# Nanobody replacements against a bacterial S4 domain protein

The target is a bacterial RNA-binding S4 domain-containing protein, and the binder is a nanobody.

Target: MRLDVFLKASGVIKRRSLANELCDRGLVSVNGAKGKAGRVLKEGDIVDVKVGMYKYKLEVLSLPERKVNRLTEENFRILEKSVEKVDG

Starting nanobody: QVQLQESGGGLVQPGGSLRLSCAASGDIDSIDNVGWYRQSPGKQRELVATIRELAFNNHVYSVKGRFTISRENAKNAWYLQMNSLKPEDTGVYYCHAYTIFGESSWGQGTQVTVSS

Predicted structure:
């Protein structure tokens, strides 16, 4: 499963085109390296993503062989979640 | 880049209602969070209501049950419905947008005055 597909199907971001843009801006990493949108993920990969004021660390578990609209807790796990405050 | 324009403020009697509008232009497809903030005389700007729609949770929150934030997708606009207004609600109301990229934008503000 491509990284951009995973970000959409996990629910981190609702649109695949926005997932691509997050990757292009360097806001996504896989195992500590910049995550390219086309990178194929595998079990045990650690995905770090900054989206808006939120930061997530995700562990890839099992991924379906066929395209799906929504992943579940069988497919990935949230290891960490943090929220940045609006400065103002 | 996102630009915001508030409207709908004005003078209203206690117990009255107002509907504030926030129109967005620019890179609106990247907007993740929209919030309404207010600044009362002599106080710091405070959150009133917020809505988040682009991440995996739809989160709608309002500090007061009398206030409701909503979105009109077709018009790229967000609303703050304010009911049962009180003099303490007087202040400048700001629209704020936070993009999925971490960029913050503020509107110019709209004055709300609740006076007997």
């Amino acid at each position: 499963m491509r990284l951009d597909v995973f970000l959409k199907a996990s629910g981190v971001i609702k649109r695949r085109s926005l997932a691509n843009e997050l990757c292009d801006r360097g806001l996504v990493s896989v195992n500590g390296a910049k995550g390219k949108a086309g990178r194929v993920l595998k079990e045990g990969d650690i995905v770090d993503v900054k989206v808006g004021m939120y930061k997530y660390k995700l562990e890839v578990l099992s991924l379906p062989e066929r395209k799906v609209n929504r992943l579940t807790e069988e497919n990935f796990r949230i290891l960490e979640k943090s929220v940045e405050k609006v400065d103002g | 880049q996102v630009q915001l324009q508030e409207s709908g403020g004005g003078l209203v009697q206690p117990g009255g209602s107002l509907r504030l509008s926030c129109a967005a232009s620019g890179d609106i497809d990247s907007i993740d969070n929209v919030g309404w903030y207010r600044q009362s005389p002599g106080k710091q700007r405070e959150l009133v209501a917020t809505i988040r729609e682009l991440a995996f949770n739809n989160h709608v929150y309002s500090v007061k049950g009398r206030f409701t934030i909503s979105r009109e997708n077709a018009k790229n606009a967000w609303y703050l419905q304010m009911n049962s207004l009180k003099p303490e609600d007087t202040g400048v109301y700001y629209c704020h947008a936070y993009t999925i990229f971490g960029e913050s934008s503020w509107g110019q503000g709209t004055q709300v005055t609740v006076s007997s």

All structures and binding effects here are inferred by computation, not observed. Numbering runs sequentially along each chain, without an antibody scheme.

In the starting design, CDR3 spans two target surfaces: Ile100 and Phe101 rest against the helix carrying Leu18 and Leu22, while Tyr98 lies on Gly52 and Met53. Binder Glu103 forms a salt bridge with target Arg25, and CDR2 makes backbone hydrogen bonds to target Gly11 and Lys14.

Each candidate is built from and compared with the parent sequence, the best design so far, which carries forward unless a candidate improves on it. Replacements always refer to the binder.

## The target helix and its neighboring loops

The Arg52Glu + Phe101Met variant is predicted to be a far weaker binder than the parent sequence. No reliable pose emerges. In the parent, Arg52 packs against target Tyr54 and hydrogen-bonds to target Tyr56, while Phe101 covers target Glu21, Leu22 and Arg25. Either the charge reversal or the loss of the ring could be responsible.

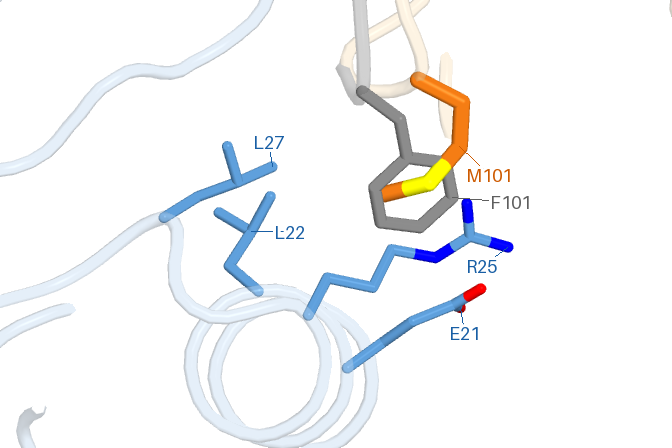
Phe101Met beside target Glu21, Leu22, Arg25 and Leu27, with the old side chain gray, the new one orange and target residues blue. These views use one predicted model apiece and draw its polar contacts as dashes; the text goes by what most predictions agree on, which may be fewer bonds.

With Ile100Val applied, predicted binding is enhanced, and this becomes the parent sequence. Valine gives up target Leu22 but keeps Ile13, Leu18, Val51 and the backbone hydrogen bond to Gly52. Binder Phe101 now reaches target Leu18, perhaps because its smaller neighbor leaves room. CDR2 loses its backbone bonds to target Gly11 and Lys14, so the contacts only partly explain the gain.

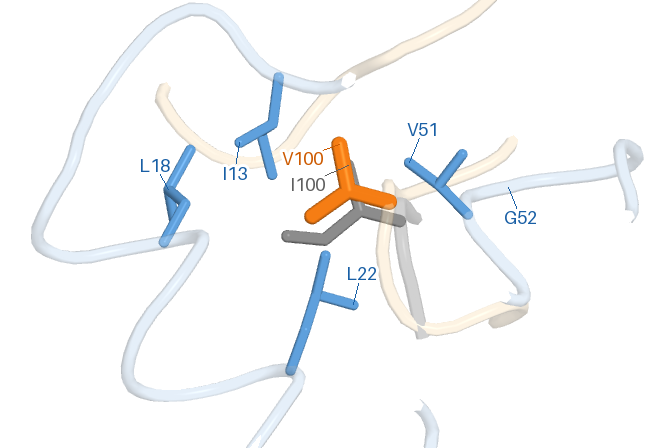
Ile100Val among target Ile13, Leu18, Leu22, Val51 and Gly52.

For Ser30His in CDR1, the computed call is neutral. Serine only grazes target Leu18, whereas histidine hydrogen-bonds to target Glu21. Binder Leu54 also regains its backbone bond to target Lys14, but Val100 loses its packing on target Ile13 and Leu18. The polar gains and hydrophobic losses may cancel.

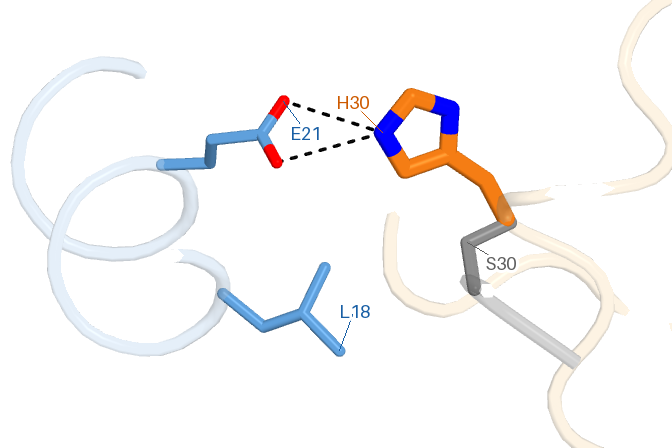
Ser30His near target Leu18 and Glu21.

Relative to the parent sequence, Arg52Ile + Leu54Tyr + Ala55Gly raises predicted affinity, and all three are carried forward. Leu54 only brushes target Lys14; the tyrosine packs against target Ile13, Lys14 and Val51 and hydrogen-bonds to the Lys14 backbone. Ile52 keeps contact with target Tyr54 but lacks arginine's bond to target Tyr56. Gly55, like the alanine, makes little contact, and Val100 loses target Leu18. The new ring plausibly drives the gain, though it is not tested alone.

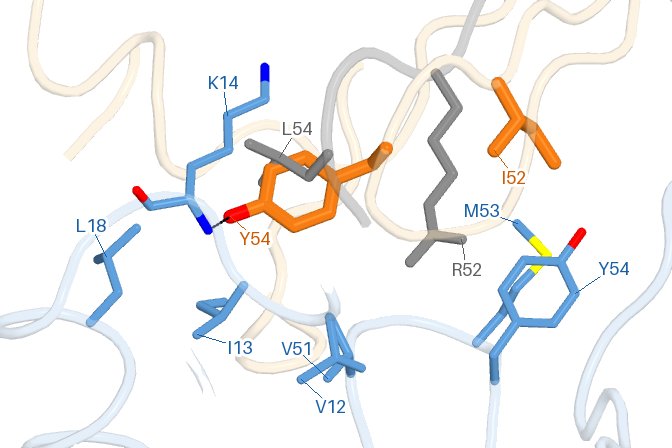
Leu54Tyr and Arg52Ile with target Ile13, Lys14, Val51 and Tyr54.

## Around target Gly52 and Met53

Modeling suggests that Asp27Gln + Tyr98Asn + Phe101Ser greatly loosens binding. The candidate has no dependable placement. It removes the charge that pairs with target Arg15, the ring on target Gly52 and Met53, and the ring on the target helix. Small polar side chains probably cannot cover these surfaces.

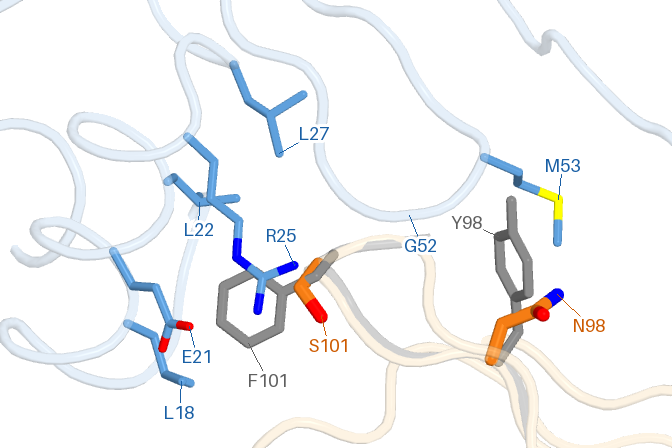
Phe101Ser and Tyr98Asn, laid onto the earlier design's pose, with target Leu18, Leu22, Gly52 and Met53.

For Asn33Ile + Ile52Thr + Tyr98Leu, the predicted interface is far worse than the parent's. The model cannot settle on a complex. In the parent, Asn33 skims target Met53, Ile52 meets target Tyr54, and Tyr98 covers target Gly52 and Met53. All three change along one stretch of target, and their effects cannot be separated.

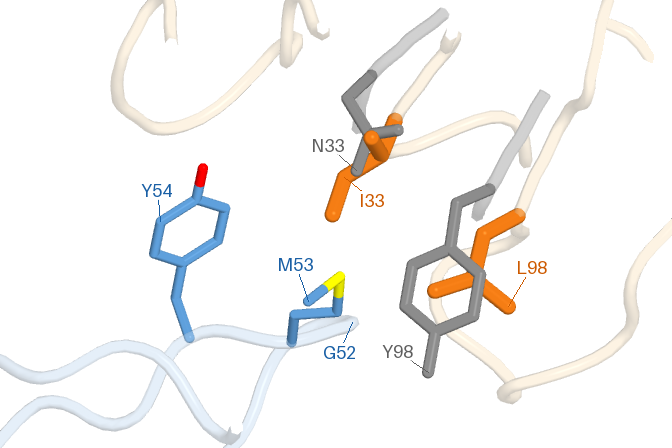
Tyr98Leu and Asn33Ile near target Gly52, Met53 and Tyr54.

The Asn33Thr + Ser104Ile variant is computed to bind about as well as the parent sequence. Threonine turns a glancing contact with target Met53 into packing, while position 104 has no steady target contact in either form. The added contact brings no clear benefit, and neither replacement is kept.

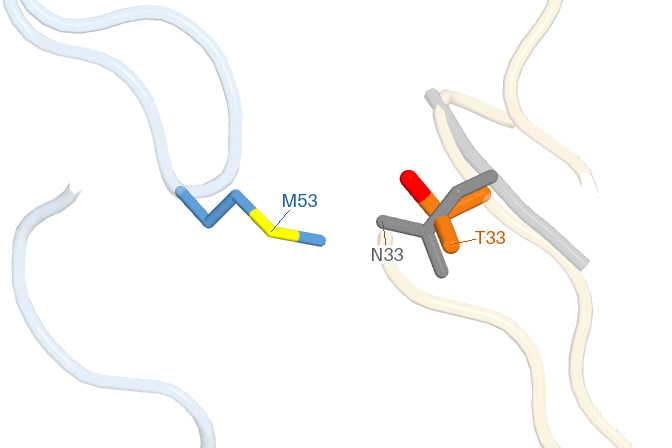
Asn33Thr beside target Met53.

With Gly55Pro + Val100Ile applied, predicted binding is sharply reduced. No trustworthy pose results. Gly55 lies lightly against target Gly11 and Val12, and Val100 against target Ile13 and Val51. The starting design holds a pose with Ile100, so suspicion falls more on proline, which restricts the backbone where glycine leaves it free.

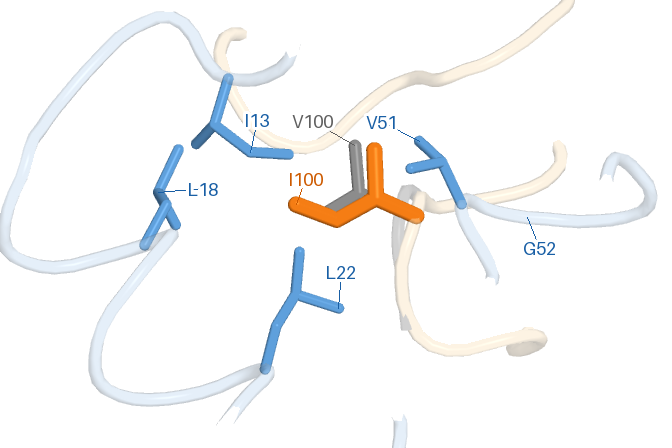
Val100Ile among target Ile13, Leu18, Leu22, Val51 and Gly52.

## The target's Ser10 to Arg15 segment

Asp29Tyr + Tyr54Asn + Phe101Glu is predicted to be strongly unfavorable. Its position on the target is unresolved. It removes an acid beside target Arg15 and the rings against target Ile13 and Leu22. It also puts a negative charge where Phe101 meets target Glu21, which may add repulsion to the lost packing.

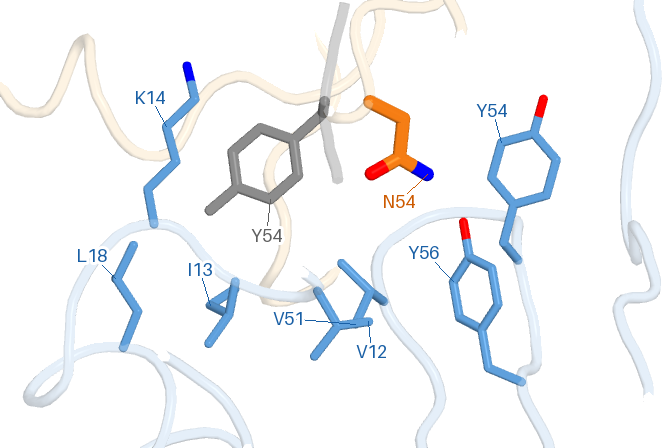
Tyr54Asn, laid onto the earlier design's pose, with target Ile13, Lys14 and Val51.

Against the parent sequence, Asp29Thr + Phe56Ile + Phe101Asn greatly lowers expected affinity. No convincing complex forms in the model. The parent's Phe56 nests among target Ser10, Gly11, Val12, Tyr56, Phe76 and Ile78. Isoleucine is hydrophobic but may be the wrong shape, although the simultaneous changes beside target Arg15 and the helix could also account for the result.

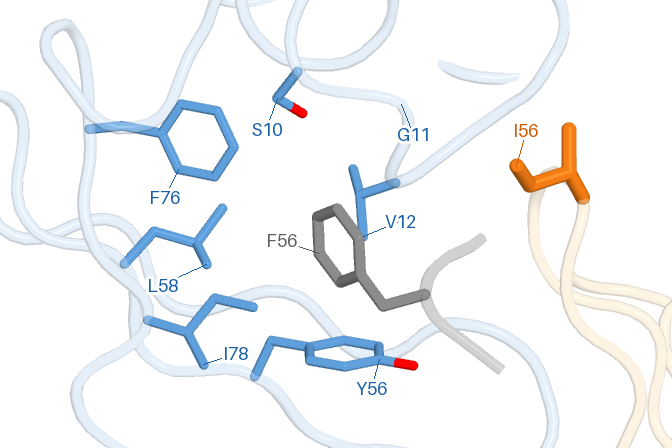
Phe56Ile, laid onto the earlier design's pose, with target Val12, Tyr56, Phe76 and Ile78.

The model suggests that Ser30Asp + Thr50Tyr + Gly55Ile substantially loosens binding. The pose becomes uncertain, although the original residues contribute little directly: Ser30 grazes target Leu18, Gly55 grazes target Gly11 and Val12, and Thr50 has no steady contact. The added bulk may distort CDR2, but the contacts do not establish a cause.

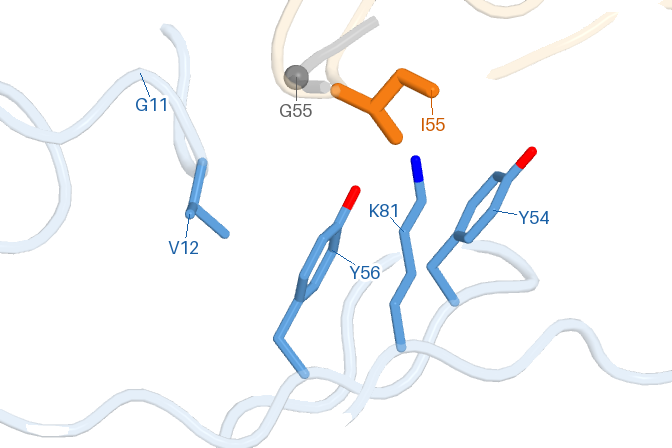
Gly55Ile near target Gly11, Val12, Tyr54 and Tyr56.

Thr50Ala + Phe56Ser + Gly102Phe is expected to give a much poorer interface than the parent's. No binding arrangement is credible. Thr50 makes no lasting target contact and Gly102 only skims target Gly52, so the clearest loss is Phe56. Serine would leave its largely hydrophobic site unfilled, though a ring at 102 might also disturb CDR3.

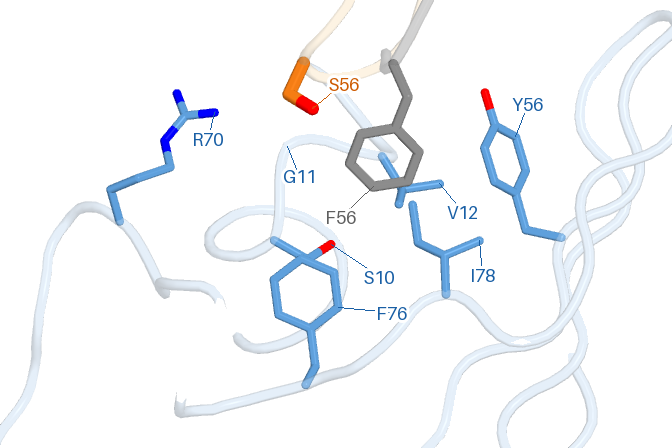
Phe56Ser with target Val12, Tyr56, Phe76 and Ile78.

The Asp29Lys variant is a weaker binder in the prediction. Aspartate packs against target Arg15, whereas lysine makes only fleeting contact with it and target Leu18, consistent with repulsion between positive charges. Binder Tyr54 also loses target Val51 and its bond to the target Lys14 backbone. Gains elsewhere, including a backbone bond from Gly55 to target Val12, apparently do not compensate.

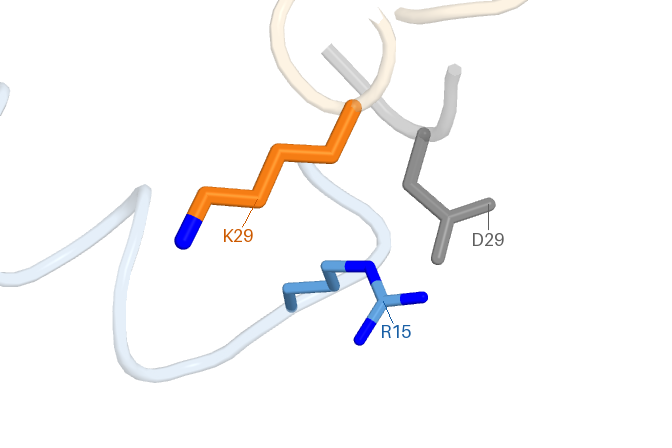
Asp29Lys beside target Arg15.

## CDR2 and CDR3 across the target face

With Glu53Asp + Tyr98Leu applied, predicted binding is greatly enhanced, giving a new parent sequence. Glu53 hardly meets target Lys14, while Asp53 makes a hydrogen bond to it involving the backbone. Leu98 keeps target Gly52 and Met53 and adds Val86, a good match for an aliphatic side chain. A close approach between binder Arg71 and target Lys14, both positive, also disappears. Neither replacement can take sole credit, but Leu98 is evidently workable despite the earlier result alongside Asn33Ile + Ile52Thr.

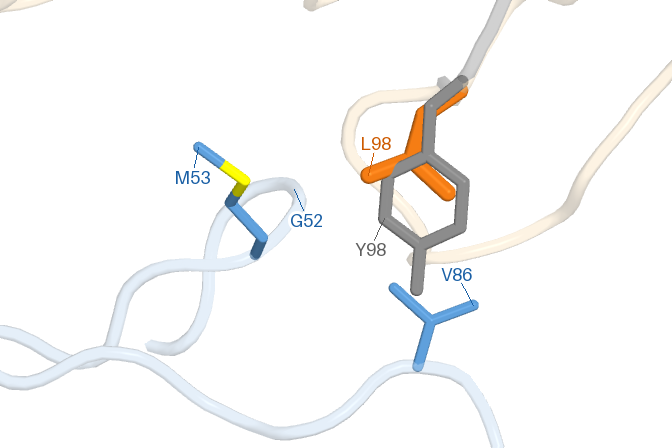
Tyr98Leu with target Gly52, Met53 and Val86.

For Tyr54Gly + Val100Ile, the computed call is strongly unfavorable. Glycine forfeits the tyrosine's packing and hydrogen bond, leaving only a trace of contact with target Lys14. Ile100 trades target Ile13 for Leu18, which Phe101 loses. A new salt bridge from Asp53 to target Lys14 does not rescue the candidate, suggesting that packing matters more here.

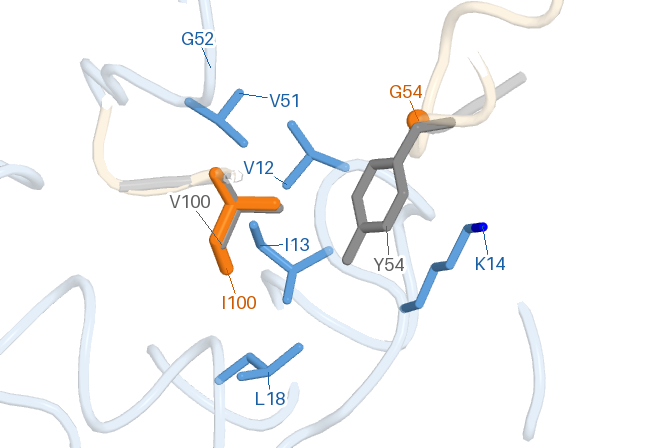
Val100Ile and Tyr54Gly with target Ile13, Lys14, Leu18 and Val51.

Compared with the parent sequence, Phe56Tyr lowers predicted affinity. The tyrosine hydrogen-bonds to the backbone of target Ser10 and keeps target Gly11, Val12, Tyr56 and Ile78, but no longer packs against Ser10 or Phe76. This single replacement suggests that the site prefers a fully nonpolar ring, even when a hydroxyl finds a partner.

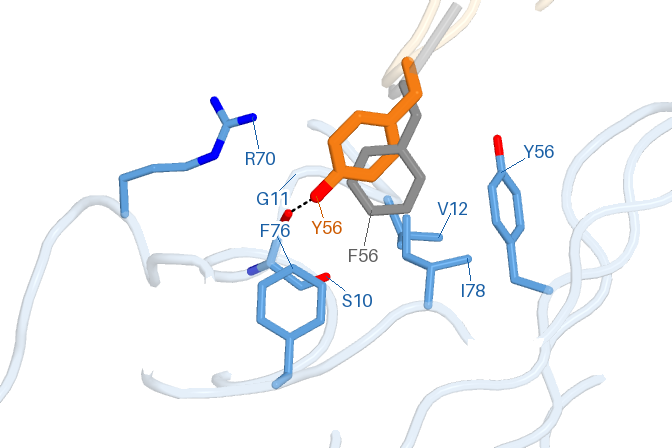
Phe56Tyr with target Ser10, Val12, Tyr56, Phe76 and Ile78.

The modeled complex indicates that Tyr54His + Gly55Tyr + Asn57Arg loosens binding considerably. His54 retains only packing on target Lys14. Tyr55 adds packing on target Gly11 and Arg70 and a hydrogen bond to the latter. Arg57 swaps asparagine's bonds to target Tyr56 and Lys81 for one to the Val12 backbone, and packs against target Val51 and Tyr56 instead of Tyr54. The new contacts seem a poor substitute for the parent's CDR2 arrangement.

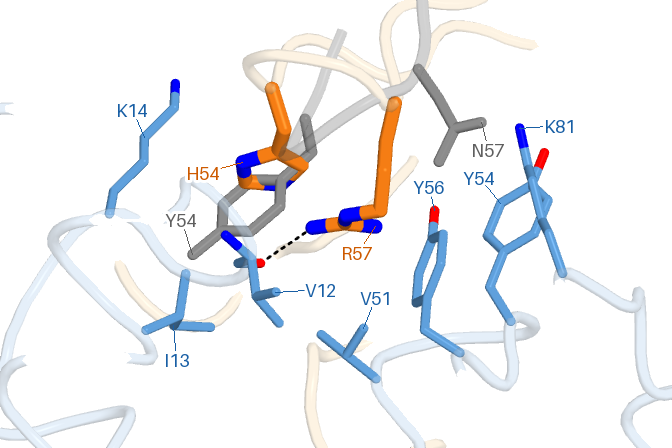
Asn57Arg and Tyr54His with target Val12, Lys14, Val51, Tyr56 and Lys81.

For Ser30Thr + Phe56Arg + Gly102Ile, the predicted interface is far inferior to the parent's. The model finds no secure pose. Ser30 and Gly102 make only marginal contact with target Leu18 and Gly52, respectively. Putting a charge into the hydrophobic site of Phe56 is the likeliest cause, though it is not isolated.

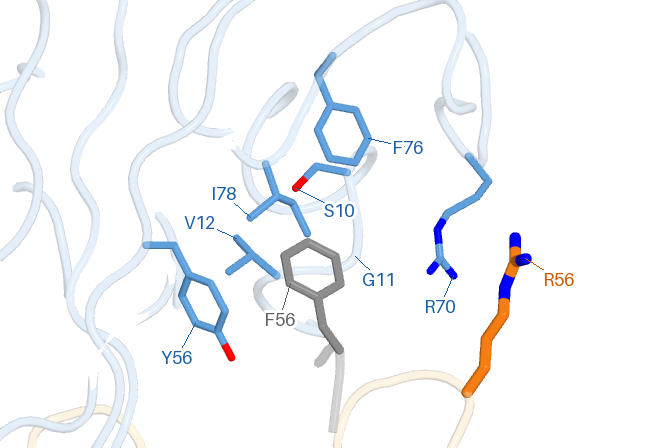
Phe56Arg, laid onto the earlier design's pose, with target Val12, Tyr56, Phe76 and Ile78.

## What the target wants from a binder

The best design carries Arg52Ile + Glu53Asp + Leu54Tyr + Ala55Gly + Tyr98Leu + Ile100Val. It has a confidently modeled interface and is predicted to bind far better than the starting design.

Final nanobody: QVQLQESGGGLVQPGGSLRLSCAASGDIDSIDNVGWYRQSPGKQRELVATIIDYGFNNHVYSVKGRFTISRENAKNAWYLQMNSLKPEDTGVYYCHALTVFGESSWGQGTQVTVSS

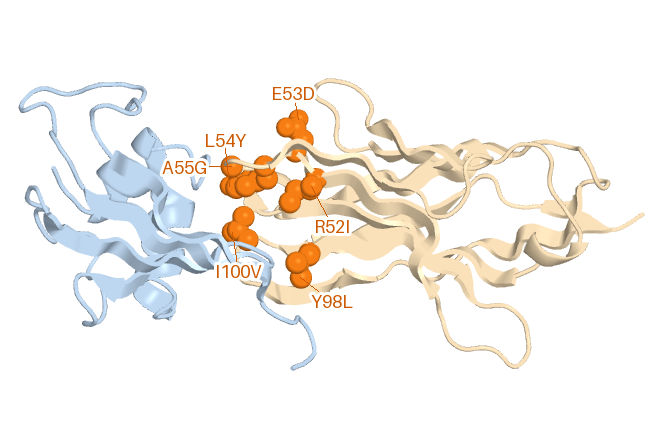
The whole final complex, with the target pale blue, the binder pale orange and side chains that differ from the start as orange spheres.

The predictions favor closely fitted hydrophobic side chains in CDR2 and CDR3. Phe56 fills the site lined by target Val12, Tyr56, Phe76 and Ile78. Binder Tyr54 and the compact Val100 share target Ile13 and Val51. Leu98 covers target Gly52, Met53 and Val86, and Phe101 lies along the target helix.

Around this core, the favored design places acids by the target's basic residues: Asp29 at Arg15, Asp53 at Lys14 and Glu103 at Arg25. Binder Asn57 hydrogen-bonds to target Tyr56 and Lys81, and position 55 stays small.

Single replacements argue against a positive charge at binder position 29, a hydroxyl on the ring at 56, and isoleucine rather than valine at 100. Combined replacements argue, less directly, against removing the rings at 54, 56 or 101 and against bulk or proline at 55. In these predictions, an extra hydrogen bond or salt bridge is seldom worth the packing it displaces.